The target is a nuclear transport factor 2 family protein from Thalassotalea.

Target sequence: MQTILTPNVDDIAIKQRLFSFANYADNREFSLLGEIFSEQVRLDYTSTFGGEVQNLSRQQLIDQWAEFLPGFELTWHHLSKVRVTINEDRASAEADIIASHFLGSHFWQLCGRYHFKLHRNSANPHWQIYELTLHFDSEQGDRQAIIEAHKSGL

Starting minibinder: MGAVVDAIVEDPEEFQMQLPSEKIIRHFLRKFRHLVNFLNLEQAQNMVEQLSELADEVEDEQLREVLEKMIEFLEERVEEVEEELAAQ

The predicted pose of the binder on its target:
């Protein structure tokens, strides 16, 4: 039996922010992508890339993605099984992620789960992401695609 | 390869809400066509059956078109393996 729930306005808005994150990243809309994030962001991609958790300004975060994503001919971020928890002007969300990266014959695909923390306030009533964590699960292809992307494919 | 196919099969309505651009779809389908060559006969036949049932139920025309192209590549693989077995 399927239960139909009445959509919460904030739940819908948050899901749209997450889908916009994926869409703007894949379309290289870095100005719009930046508007989804807070002025300061905690980024934890250590499960996939190692290193340490980063505390970045919005511009630093966008600069990192602007150096990474366009090296690929195409990227595709697909989010699924989105779950949102809202407490007044703060929220958390989780989503499965399939991130596919294409460059010529090279292919790399990451599967995992994102964890987001979001907030809003009277000065900025739109939900913005202030924490993004990627929990690695699996991958296909090879990370040689990343190395080739750095060589600036034409 | 299976992750995107699994996502489509598991929840086609959720998947169609995030259909990517035609350019991305073409690259996915090209990659899928290459990966299909690693399937044995049973795997390919099972996937044809599963995707065909899904294509019959999906209302979104763009997703149905993607499924139909995937089925086309899988059916080509099935025919190819059957010819190889018959030529033993």

All structures and effects described here are computed, and none has been confirmed by experiment.

Is any binding benefit expected from A7R with E14Q?

Prediction: None; the pair is a large liability. Binder A7 only grazes target H78 and I98, while E14 rests on target S80 and hydrogen-bonds to the K81 backbone. The variant has no reliable pose. Arginine may be too bulky here, or the glutamate's charge may matter.

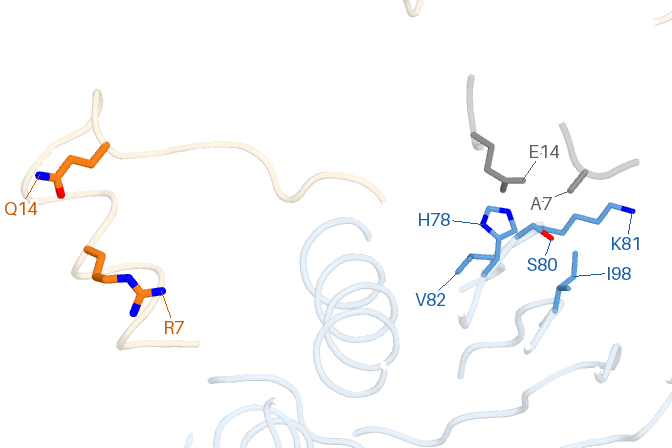
E14Q and A7R on the earlier pose near target H78, S80, K81 and I98, with old side chains gray, new ones orange and target residues blue. In every panel, a dashed line is a polar contact in that particular model; the text follows the consensus of the predictions, so the two can differ.

Does A3V with F15P make a weaker or a stronger binder in the model?

Prediction: Much weaker. Binder A3 sits against target I98, and F15 against target W76 and H78. The variant cannot be placed with confidence. Proline removes an aromatic ring and probably distorts helix 2, though valine may also contribute.

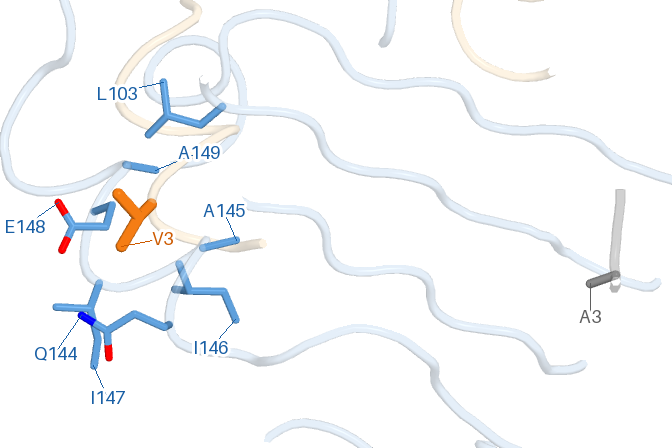
A3V on the earlier pose, with target L103 and Q144 through A149.

Is the F15M, M17E variant expected to bind more tightly or more loosely than the running best?

Prediction: Far more loosely, with no dependable pose. In helix 2, methionine may be a poor replacement for the ring that meets target W76 and H78. Glutamate also puts a charge where binder M17 brushes the nonpolar target F19.

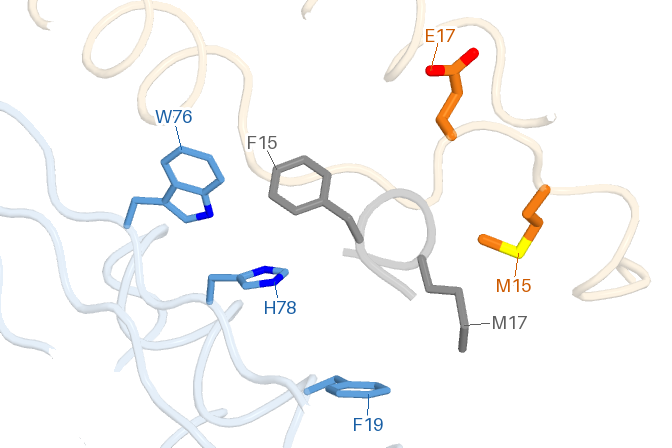
F15M and M17E on the earlier pose, with target F19, W76 and H78.

Which way does predicted affinity move with M1L and I24D?

Prediction: Sharply upward, and this variant becomes the running best. At the binder's N-terminus, L1 keeps the backbone hydrogen bond to target Q140 and adds packing against F107. In helix 3, I24 lies on target L74 and W76, whereas D24 only skims N23.

The pose shifts: binder V4 gains target H78 and I98, while F15 and P20 leave target W76. Aspartate may favor this arrangement by being unsuited to the old hydrophobic site, but neither substitution is tested alone.

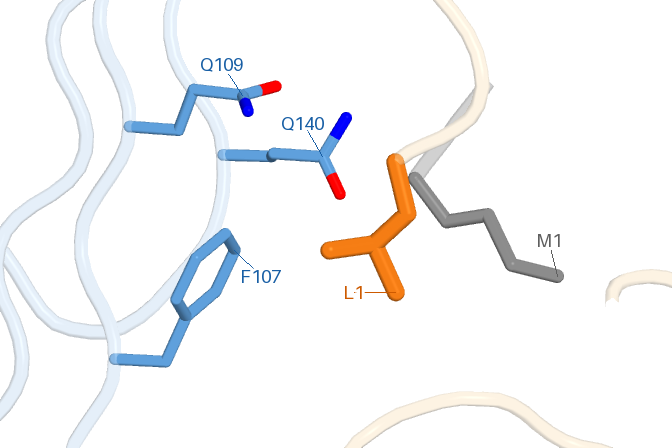
M1L, with target F107, Q109 and Q140.

Does V4I with M17W bring any predicted benefit?

Prediction: No, it is a liability. In helix 1, I4 meets the same target residues as valine: W76, H78 and I98. Binder W17 keeps target F19 but trades K15 for I12 and Q16, and binder F15 loses target H78. The added bulk may nudge helix 2 out of place.

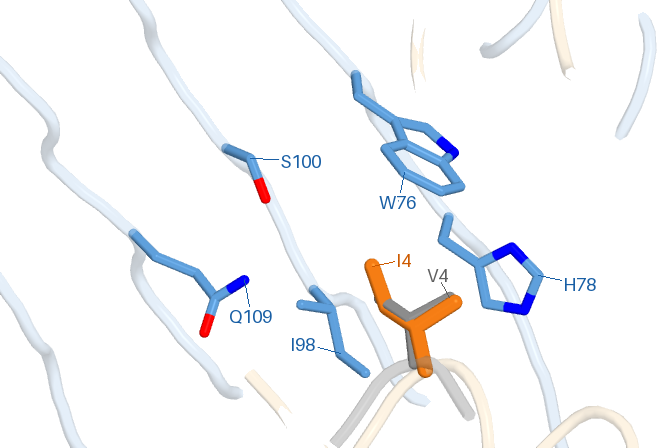
V4I, with target W76, H78, I98, S100 and Q109.

Would you expect V4Q with K31R to weaken or strengthen binding?

Prediction: It weakens binding greatly, leaving no trustworthy pose. Binder V4 occupies the largely hydrophobic patch of target W76, H78 and I98, where a polar amide seems ill-suited. Binder K31 forms a salt bridge with target D26 and lies across L74 and W76; arginine keeps the charge but may fit differently.

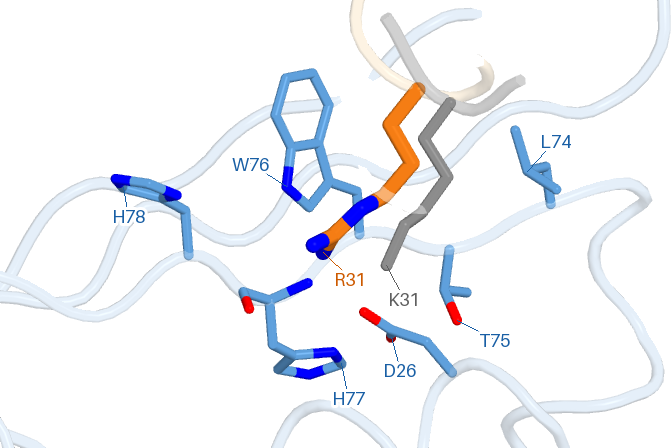
K31R on the earlier pose, with target D26 and L74 through H78.

Is modelled binding tighter or looser with R30K and H34Q?

Prediction: Looser. In helix 3, position 30 loses its faint contact with target L74. Binder H34 rests on target L74 and F102, whereas Q34 only grazes L74, suggesting that the ring covers this surface better. Binder L1 also loses target F107 and Q140.

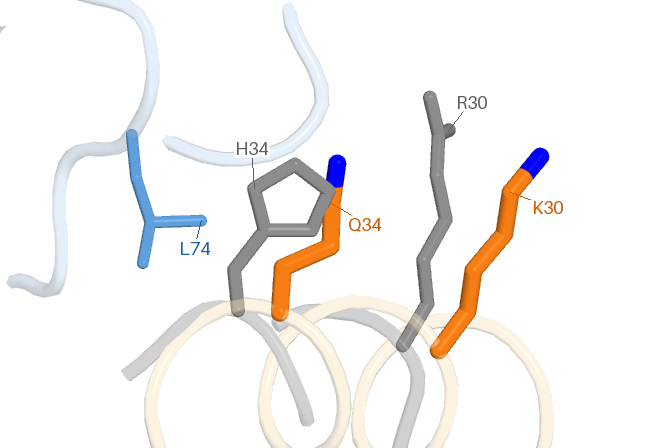
H34Q and R30K near target L74, with the old binder laid onto the new pose.

Where does computed affinity go with E10Y and K31Q?

Prediction: Steeply downward. Binder Y10 gives up the salt bridge to target K81 and finds no lasting partner. Binder Q31 keeps target L74 but loses D26 and W76, and the binder docks differently. Lost charge pairing or reduced cover of W76 could be responsible.

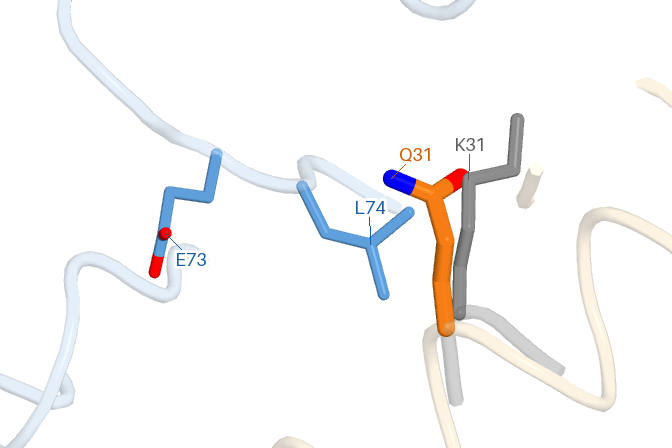
K31Q near target E73 and L74, with the old binder laid onto the new pose.

Is there any predicted benefit from K31M with L35F?

Prediction: Yes, and the pair joins M1L and I24D in the running best. Binder M31 abandons target D26 and L74 and packs against W76 and F102. Position 35 moves from target W76 and F102 to F102 and F107. Nonpolar side chains plausibly suit this aromatic surface well enough to outweigh the lost salt bridge, although the credit cannot be divided.

Elsewhere, binder I8 gains target H78, and binder Q18 gains target W76 and a hydrogen bond to the H77 backbone.

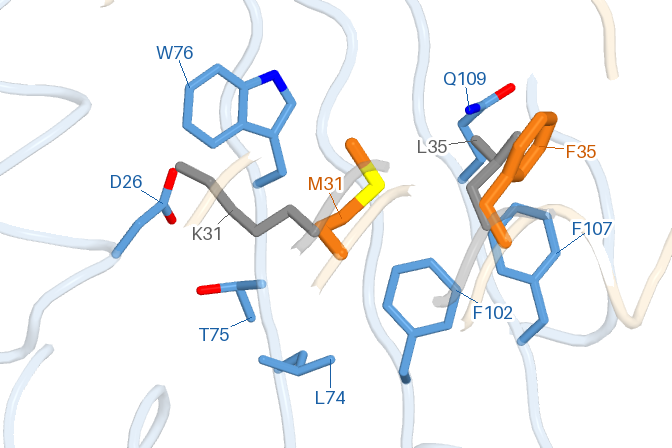
K31M and L35F, with target D26, L74, W76, F102 and F107.

Does the model make the I8K, L19E variant a weaker or a stronger binder?

Prediction: A far weaker one. Binder I8 in helix 1 leans on target H78, and L19 in the loop after helix 2 brushes target W76. Neither replacement holds a contact, and the pose changes. Charges probably fit poorly beside these rings.

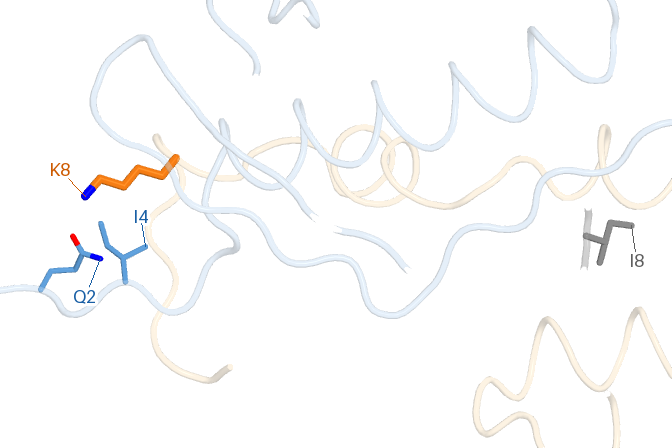
I8K near target Q2 and I4, with the old binder laid onto the new pose.

Should we expect tighter or looser binding from M17V with F35H?

Prediction: Much looser, with no convincing pose. Binder M17 reaches target K15 and F19, which the shorter valine may not manage. Binder F35 nestles against target F102 and F107, and histidine offers them a smaller, more polar ring.

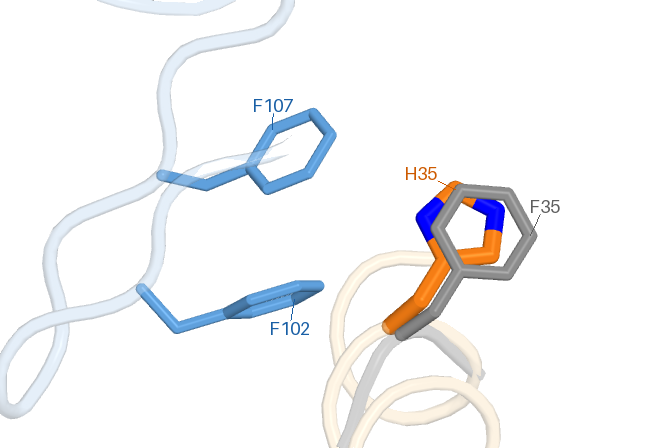
F35H on the earlier pose, with target F102 and F107.

In which direction do D24I and F35L take predicted affinity?

Prediction: Far downward. Both restore starting residues. In the running best, binder D24 lies against target N23 and hydrogen-bonds to N27; isoleucine returns to target L74 and W76. Binder L35 loses target F102 and F107 as the pose shifts. This fits the idea that position 24 helps determine where helix 3 settles, though the reversions are not separated.

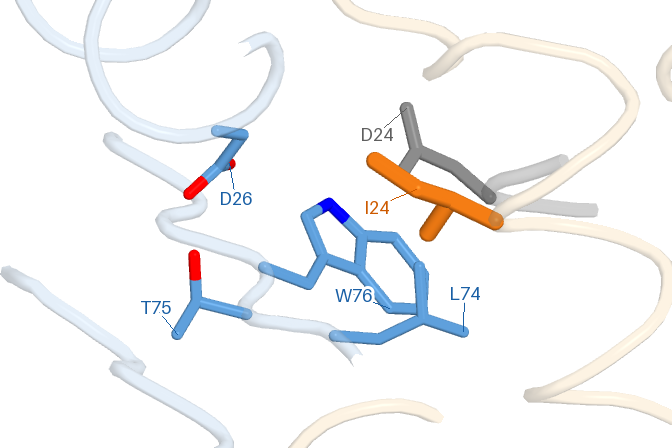
D24I near target D26, L74, T75 and W76, with the old binder laid onto the new pose.

Do E10K and P20V offer any computed benefit?

Prediction: No benefit and no harm; the running best stays. Binder K10 replaces the salt bridge to target K81 with a nearby like charge, while V20, like proline, only skims target N23. Binder Q18 and D24 gain hydrogen bonds to N23. These may compensate, or the salt bridge may simply matter little.

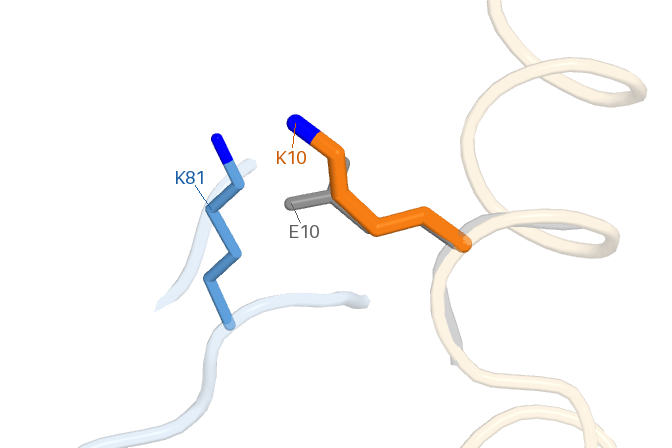
E10K, with target K81.

Is the binder predicted to be weaker or stronger with I8H and M31Q?

Prediction: Much weaker, and its placement becomes uncertain. Binder I8 covers target H78, and M31 covers target W76 and F102. Both replacements are more polar, so poorer hydrophobic packing is a likely cause.

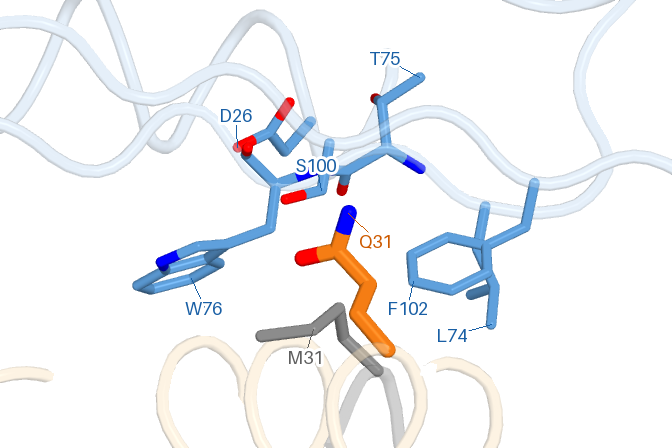
M31Q on the earlier pose, with target D26, L74, W76, S100 and F102.

Does the L1F, A3G variant bind more tightly or more loosely in the model?

Prediction: Neither; it binds about as well and is not carried forward. Binder F1 loses leucine's contacts with target F107 and Q140, and G3 retains only a light touch on target I98. Binder L19 gains packing against target W76. The N-terminal contacts therefore appear dispensable in this design.

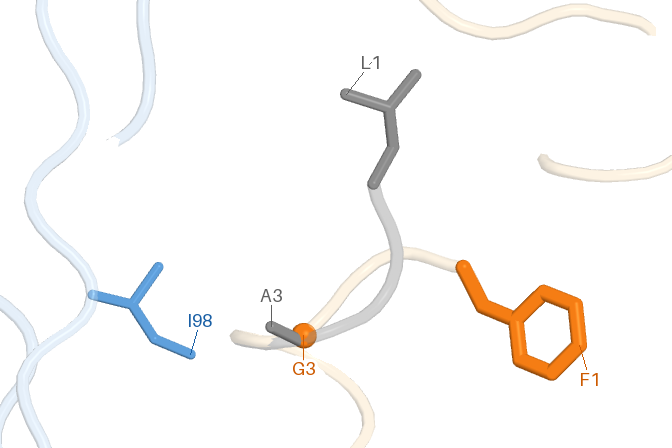
L1F and A3G near target I98, with the old binder laid onto the new pose.

Which way does modelled affinity shift with A7F and K23W?

Prediction: Strongly downward. Binder A7 hardly reaches the target, while F7 presses on target H78, S80, D96 and I98. However, binder A3 loses target I98, and V4 and F15 lose target H78, so the ring may crowd out its neighbors. In helix 3, W23 hydrogen-bonds to target N27 but forfeits lysine's salt bridge to target E29.

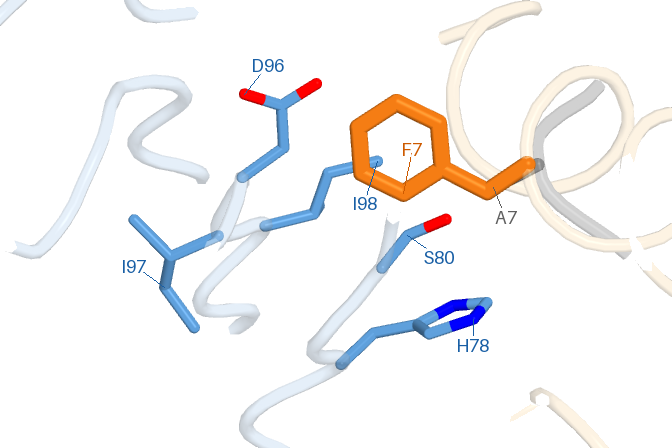
A7F, with target H78, S80, D96, I97 and I98.

The best design overall carries M1L, I24D, K31M and L35F, and is predicted to bind far better than the start, with a confidently modelled interface.

Final sequence: LGAVVDAIVEDPEEFQMQLPSEKDIRHFLRMFRHFVNFLNLEQAQNMVEQLSELADEVEDEQLREVLEKMIEFLEERVEEVEEELAAQ

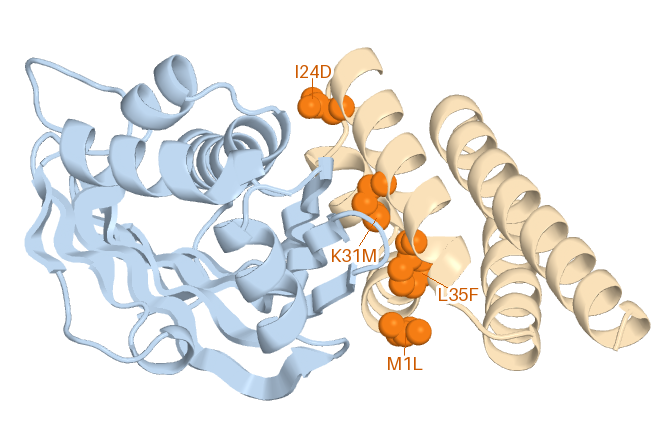
The final complex, with the target pale blue, the binder pale orange and side chains that differ from the start as orange spheres.

The predictions favor hydrophobic cover of the target's exposed strands. Binder F28, M31, H34, F35 and F38 spread over target L74, W76, F102 and F107, with methionine at 31 and phenylalanine at 35 the preferred pairing. Binder V4, I8 and F15 gather around target H78, where compact aliphatic residues at 4 and 8 and an aromatic ring at 15 appear suitable. Binder M17 extends this cover to target F19.

Around that surface, the predictions favor polar partners: binder D24 for target N27, K23 for target E29, and E14 and Q18 for the target backbone from H77 to V82. Binder positions 1, 3, 10 and 20 appear more forgiving.

Since every variant pairs two substitutions, individual preferences remain inferences. The predictions argue against bulk at binder position 7, polar replacements at 4, 8 and 35, glutamine at 31, proline within helix 2, and a hydrophobic residue at 24.